The target is a GntR family transcriptional regulator from Micromonospora, possibly a single domain of it: MPTPHYGQPRYRFIASDLRERIESGAIPPGSLLPTESALTAEYRTSRGTVRQAIAALRDDGLVATEHGRGTVAQMRSIDNPLPEGLEIETRQRTVAASTELARLFGVDVDTPLLERETIARRHEAVESVTRIYHLPTQVV

The starting binder is a nanobody of 115 residues: QVQLVESGGGLVQAGGSLRLSCAASGFTVSTRVMYWYRQAPGKEREWVAAIGAGGGFTEYADSVKGRFTISRDNAKNTVYLQMNSLKPEDTAVYYCYVYAGGEYWGQGTQVTVSA

Co-folded model of the target and the binder:
């Protein structure tokens, strides 16, 4: 098999991709990550490499192991210290679905979506912008 | 059902360029890691490139780094492989691959690089 050896730095690719899926909401906070078996199949890699990627996410506070349940995606912990000089601003609002978002969600254009926006600034310069979109929560 | 259809292969002189397309149906390409593989005659199929589900991260086999670029167009549900500085050693059938509850391969597209 041409790539049976799952060498470095592949765990960084997997960790980065999973991070983006968690931060985008494709893996929602509080939900389980795919099992290690599913991740090895999806990323065509070894269980050891998958575990290394998950360990990196755990070290960053993006996932946690729940006894008997597996690995759970986390919201950023407010006790997790921010890097020096980095300021985080988060807001939530309802926005009208753009053409692109409407197509992705399978809804009509202008359908209301919940947007969580996080802006990271360093010395007043914007360093990153994260936007997470969800369909409105069902009323219980 | 999941289906992958490759296109864009052909005959090109060494040093030339081609762009391969993989049109996907039955799933959304932005929800899965997408891969390109290739198989030269008499050889095992080998990995070429991957693009993550998040879309911002890519990885390449050492033999193609700096020459090939994987990308996707979510609006067209299509993954691309831009191949530059082609060499005779790149001659192969190129396959698109996804894992989506099972393994799915396209039919492949032939790329032939002449000296």
């Amino acid at each position: 098999m041409p790539t049976p050896h799952y060498g470095q730095p592949r765990y960084r690719f997997i960790a980065s991709d999973l991070r983006e899926r968690i931060e985008s909401g494709a893996i929602p906070p509080g939900s389980l990550l795919p099992t290690e078996s599913a991740l090895t199949a999806e990323y065509r890699t070894s269980r050891g490499t998958v575990r290394q990627a998950i360990a990196a996410l755990r070290d960053d506070g993006l996932v946690a192991t729940e006894h008997g349940r597996g690995t759970v995606a986390q919201m950023r912990s407010i006790d997790n210290p921010l890097p020096e000089g980095l300021e985080i601003e988060t807001r939530q609002r309802t926005v009208a679905a753009s053409t692109e978002l409407a197509r992705l969600f399978g809804v009509d254009v202008d359908t209301p979506l919940l947007e969580r926006e996080t802006i990271a600034r360093r010395h007043e310069a914007v360093e990153s912008v994260t936007r997470i979109y969800h369909l409105p929560t069902q009323v219980v | 059902q999941v289906q992958l259809v490759e296109s864009g292969g052909g005959l090109v002189q060494a040093g030339g360029s081609l762009r391969l397309s993989c049109a996907a149906s039955g799933f959304t390409v932005s929800t899965r890691v997408m891969y390109w593989y290739r198989q030269a005659p008499g050889k095992e199929r080998e990995w070429v490139a991957a693009i993550g589900a998040g879309g911002g991260f890519t990885e390449y086999a050492d033999s193609v780094k700096g020459r090939f670029t994987i990308s996707r167009d979510n609006a067209k549900n299509t993954v691309y492989l831009q191949m530059n500085s082609l060499k005779p050693e790149d001659t192969a059938v190129y396959y698109c691959y996804v894992y989506a509850g099972g393994e799915y391969w396209g039919q492949g597209t032939q790329v032939t690089v002449s000296a």

Both chains are numbered sequentially, with no antibody numbering scheme. All structures and outcomes here are computed, and none has been confirmed by experiment.

The site combines a target helix bearing F13, S16, D17, E20 and R21, a second helical patch at A41 to Y43, and loops carrying R10 and R44. The binder's CDR2 lies along the first helix, CDR1 meets F13, E42 and Y43, and CDR3 reaches A41, E42 and R44. The starting binder is the first working design.

## Round 1: I51Y

With I51Y in CDR2, the modelled interface improves. Isoleucine and tyrosine alike only graze the target's F13, and the gain in contact lies elsewhere, between the binder's E59 and the target's P9. The effect may be indirect, as the contacts offer no clear explanation. Y51 enters the working design.

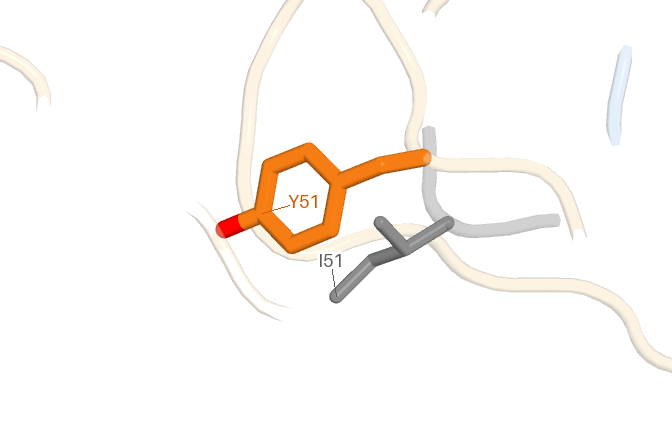
I51Y, with no target residue near enough to draw; close-ups show the old side chain in gray, the new in orange and target residues in blue. Throughout, dashed lines are the polar contacts of just the one model drawn; the text follows the consensus of the predictions, so the two can differ.

## Round 2: G54R and Y97L

G54R in CDR2 and Y97L in CDR3 make a far poorer predicted binder. Beforehand, the G54 backbone hydrogen-bonds to the target's D17, while Y97 lies against the target's R44 and hydrogen-bonds to it. The variant cannot be placed reliably on the target, and either mutation could be responsible. Both are dropped.

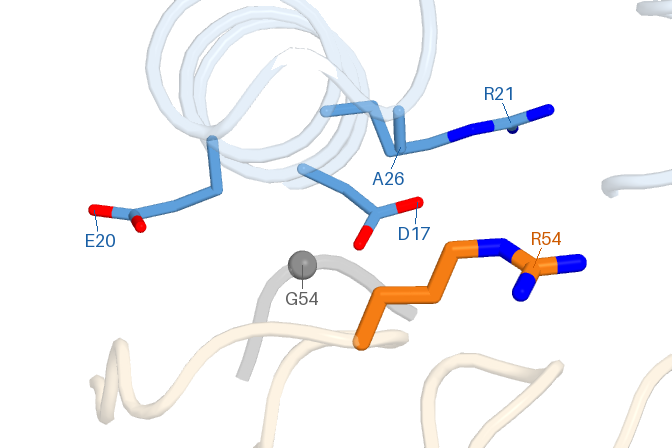
G54R with target residues D17, E20, R21 and A26.

## Round 3: G54I

Predicted affinity falls steeply with G54I. Isoleucine rests on the target's E20 and R21 but gives up the backbone hydrogen bond to D17. The binder's E44 picks up the target's Y6, while its V33, Y35 and A53 lose their packing on E42, R44 and R21, respectively. A branched side chain probably keeps the loop from settling as closely as glycine allows. G54 stays.

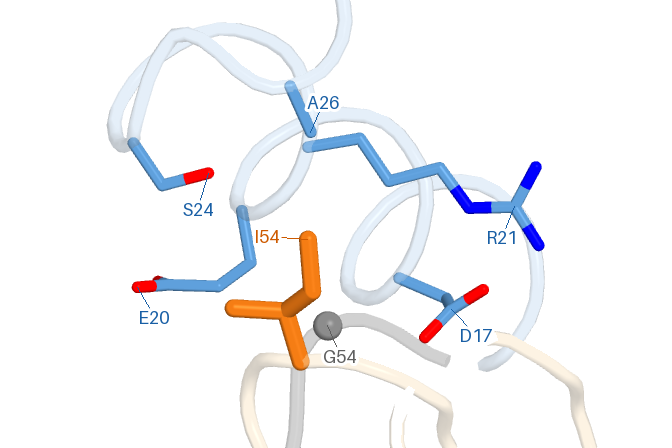
G54I with target residues D17, E20, R21, S24 and A26.

## Round 4: V33W and F57T

The modelled interface deteriorates badly under V33W in CDR1 and F57T in CDR2. In the working design, V33 fits among the target's F13, E42 and Y43, and F57 covers F13, S16 and E20. No dependable binding mode emerges for the variant. Tryptophan may be too large for the valine's niche, but the two mutations cannot be separated, and neither is kept.

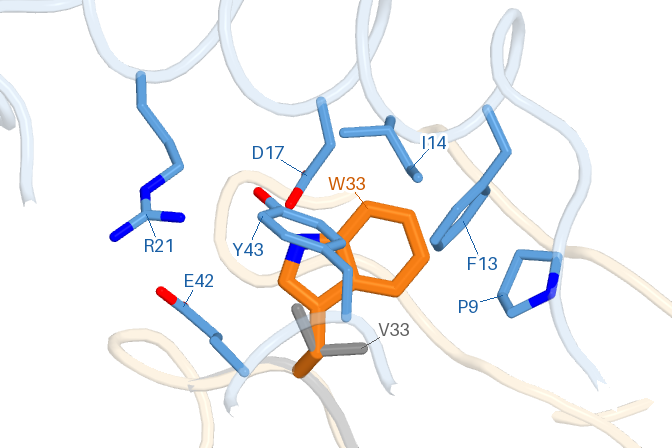
V33W laid onto the earlier design's pose, with target residues P9, F13, I14, D17, R21, E42 and Y43.

## Round 5: E103M

E103M in CDR3 leaves predicted affinity much lower. The glutamate forms a salt bridge with the target's R44, and with methionine the complex is no longer modelled with confidence. Methionine has similar reach but no charge, which suggests that the carboxylate is what matters. E103 is retained.

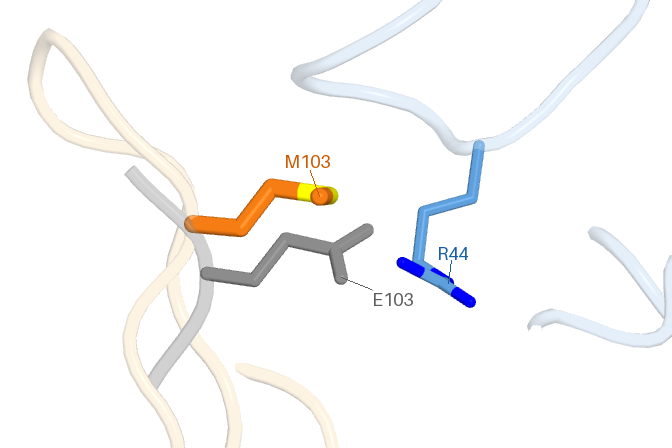
E103M with the target's R44.

## Round 6: E59D

Predicted affinity rises with E59D in CDR2. Glutamate only rests against the target's P9 and F13. Aspartate keeps the F13 contact, forms a salt bridge with the target's R10 and hydrogen-bonds to its backbone. The charge is unchanged, so the likely benefit is geometric: a side chain one carbon shorter puts the carboxylate where R10 can use it. D59 is carried forward.

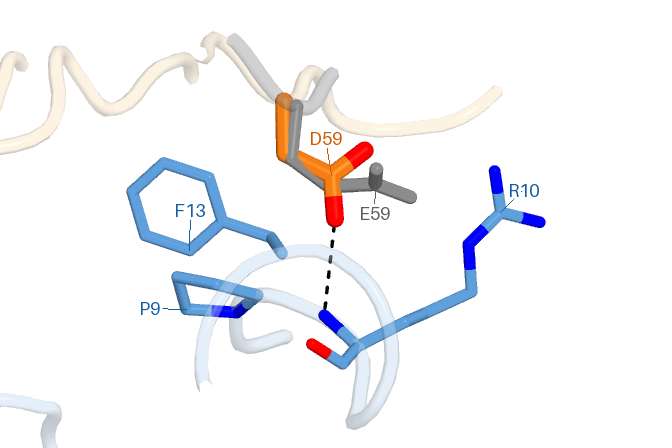
E59D with target residues P9, R10 and F13.

## Round 7: G54P

G54P is a poorer predicted binder than the working design. Proline has no backbone NH to donate, and the hydrogen bond to the target's D17 gives way to packing on E20 and R21. The binder's V33, Y35 and A53 shed the same contacts as in round 3. Its Y60 backbone and D62 now engage the target's R10, apparently without making up the loss. Glycine remains.

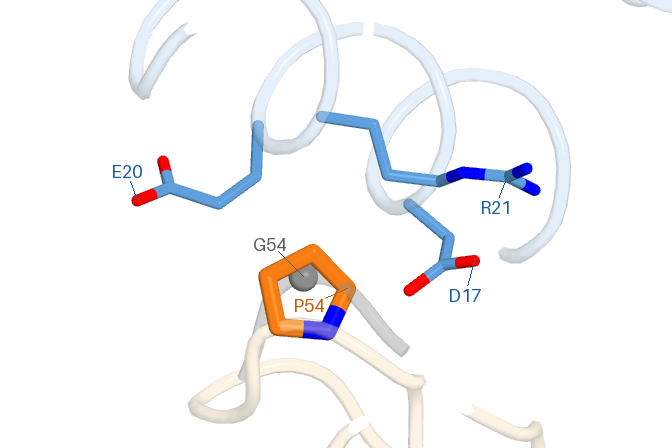
G54P with target residues D17, E20 and R21.

## Round 8: Y35N and A50K

Combining Y35N in CDR1 with A50K in CDR2 makes predicted affinity fall sharply. Y35 lies against the target's P9, Y43 and R44 and hydrogen-bonds to the backbone of E42 and Y43, while A50 touches F13. The variant has no trustworthy placement. Asparagine may be too short to do the tyrosine's work, or lysine too long and charged to sit against F13. Both are discarded.

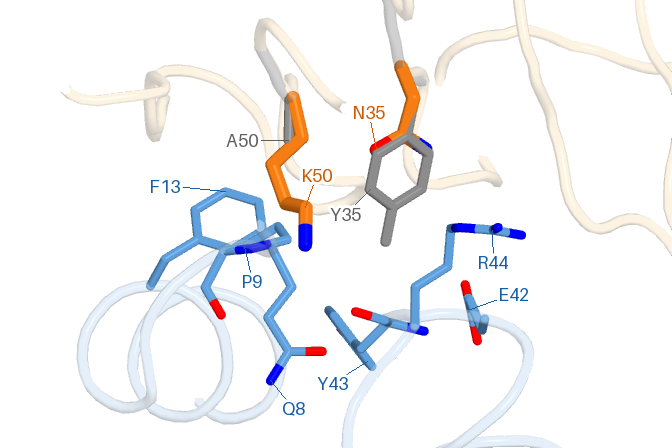
Y35N and A50K laid onto the earlier design's pose, with target residues Q8, P9, F13, E42, Y43 and R44.

## Round 9: D59N

D59N yields a much poorer predicted binder. Aspartate pairs with the target's R10, bonds to its backbone and touches F13, whereas asparagine leaves the binding mode uncertain. The two side chains are almost the same shape, which points to the negative charge as the key property. D59 stays.

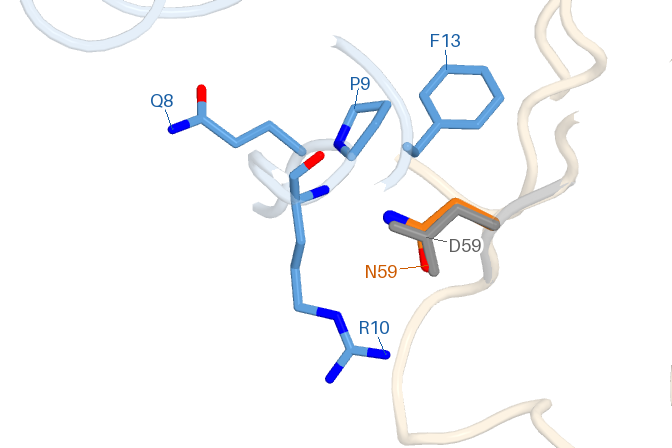
D59N laid onto the earlier design's pose, with target residues Q8, P9, R10 and F13.

## Round 10: F57V and Y97F

With F57V and Y97F together, predicted affinity is higher. Valine keeps contact with the target's F13 and S16 and touches D17 in place of E20. F97 still lies against the target's R44, without the hydrogen bond that tyrosine makes. Neither the ring at 57 nor the hydroxyl at 97 seems necessary, though the gain cannot be assigned to one mutation. Both join the working design.

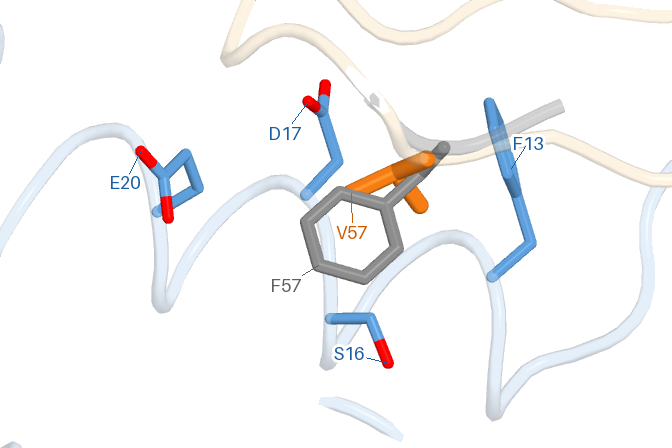
F57V with target residues F13, S16, D17 and E20.

## Round 11: V57S

The modelled interface improves with V57S. Serine leaves the target's S16 but stays against F13 and D17, and it hydrogen-bonds to E20 through both backbone and hydroxyl. The binder's G56 backbone also bonds to E20. Farther away, its W105 meets the target's T3, and its Y37 trades packing on R44 for H5. A small hydrogen-bond donor plausibly suits this acidic stretch of helix better than a hydrocarbon does. S57 is adopted.

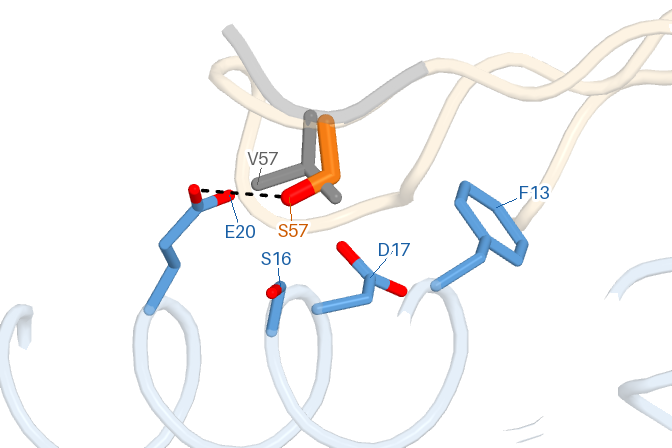
V57S with target residues F13, S16, D17 and E20.

## Round 12: D59F

Predicted affinity is far lower with D59F. Phenylalanine might seem a natural neighbour for the target's F13, but it cannot reproduce aspartate's salt bridge or hydrogen bond with R10, and no reliable complex is predicted. Lost charge is again the likely cause, perhaps compounded by bulk. The mutation is dropped.

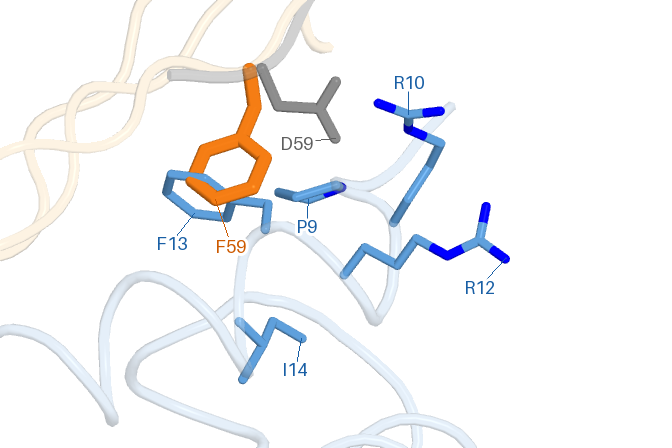
D59F laid onto the earlier design's pose, with target residues P9, R10, R12, F13 and I14.

## Round 13: G54L and A100Q

The modelled interface deteriorates with G54L and A100Q. Leucine touches the target's E20, and the backbone bond to D17 disappears. The binder's S57 also loses its hydrogen bonding to E20, and its Y35 lets go of the Y43 backbone. Position 100, in CDR3, makes no consistent contact as either residue. Earlier rounds make leucine the likelier cause, although it is not tested alone. Neither mutation is kept.

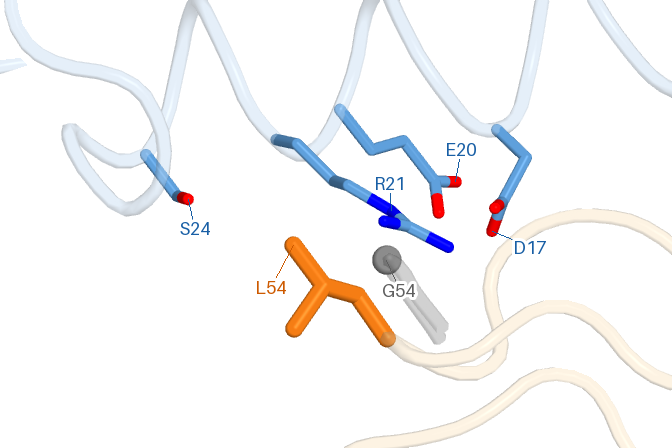
G54L with target residues D17, E20, R21 and S24.

## Round 14: E103V

Predicted affinity falls with E103V. In the working design, E103 pairs with the target's R44, touches P2 and hydrogen-bonds to the T3 backbone. Valine holds no lasting contact, and the binder also loses the D59 salt bridge to R10 and the W105 packing on T3. As with methionine, the missing carboxylate is the probable cause. E103 remains.

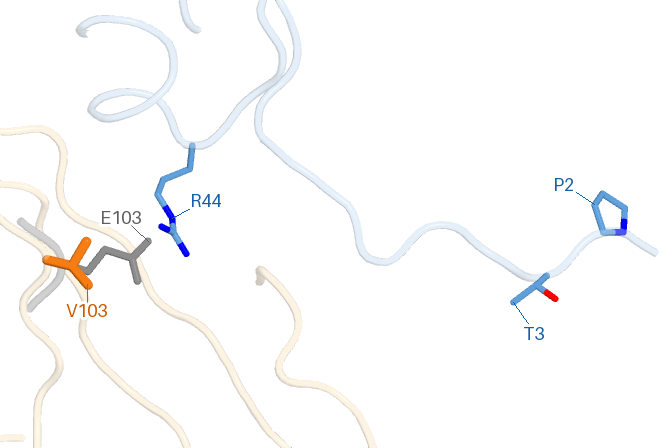
E103V with target residues P2, T3 and R44.

## Round 15: G56Q

G56Q in CDR2 leaves predicted affinity essentially unchanged. The backbone hydrogen bond to the target's E20 survives, and glutamine adds packing on the same residue to no evident benefit. Unlike position 54, this position seems to have room for a side chain. The working design keeps G56.

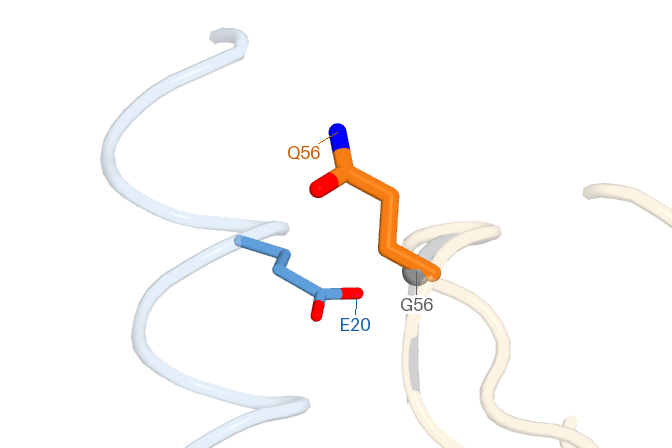
G56Q with the target's E20.

## Round 16: D59N

D59N, now in the design carrying S57 and F97, makes predicted affinity fall drastically. Without the aspartate's charge pairing with the target's R10, the binder again has no credible placement. The improvements elsewhere do not appear to relieve the need for this charge, and D59 is retained.

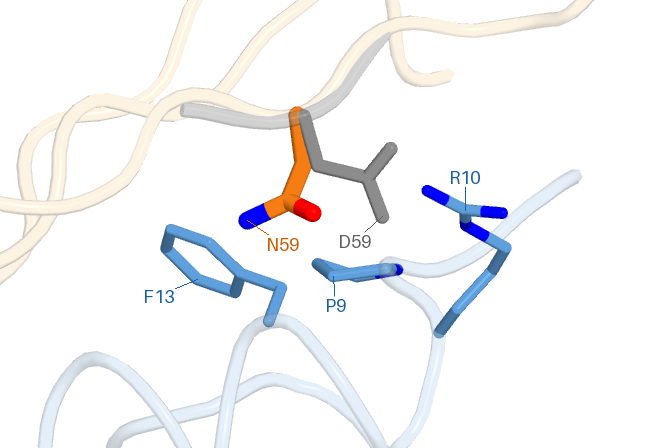
D59N laid onto the earlier design's pose, with target residues P9, R10 and F13.

## What the target asks of a binder

The best design overall, from round 11, carries I51Y, F57S, E59D and Y97F: QVQLVESGGGLVQAGGSLRLSCAASGFTVSTRVMYWYRQAPGKEREWVAAYGAGGGSTDYADSVKGRFTISRDNAKNTVYLQMNSLKPEDTAVYYCFVYAGGEYWGQGTQVTVSA

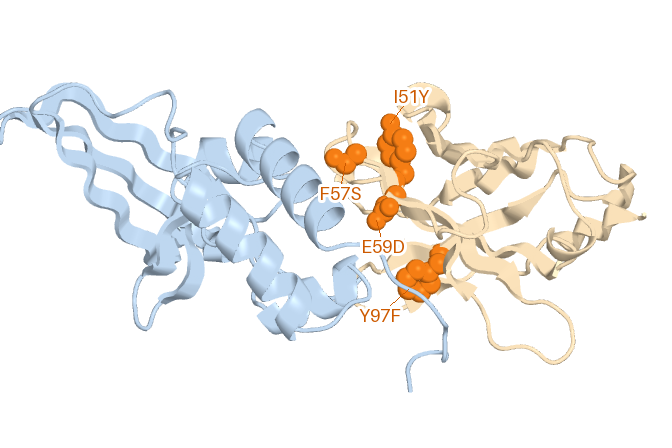
The final complex, with the target in pale blue, the binder in pale orange and side chains that differ from the start as orange spheres.

This design is a far better predicted binder than the starting one, and its interface is modelled with confidence. The predictions favor an acidic partner for each of two target arginines: aspartate at binder position 59 for R10, and glutamate at 103 for R44. Along the target's acidic helix face, they favor glycine at 54, whose backbone bonds to D17, and a small polar serine at 57 for E20. Position 56 tolerates glutamine, and tyrosine is preferred to isoleucine at 51 for reasons that remain unclear.

Between these polar anchors, the binder's V33 and A50 rest on the target's F13, Y35 holds the E42 and Y43 backbone, and F97 lies against R44. These positions are varied only in paired mutations, so their individual needs are less certain. Framework residues Y37, R45, W47 and W105 add contact with the target's N-terminal loop.

The predictions disfavor neutral replacements at 59 or 103 and bulky or rigid residues at 54, where extra packing does not appear to repay the lost backbone hydrogen bond.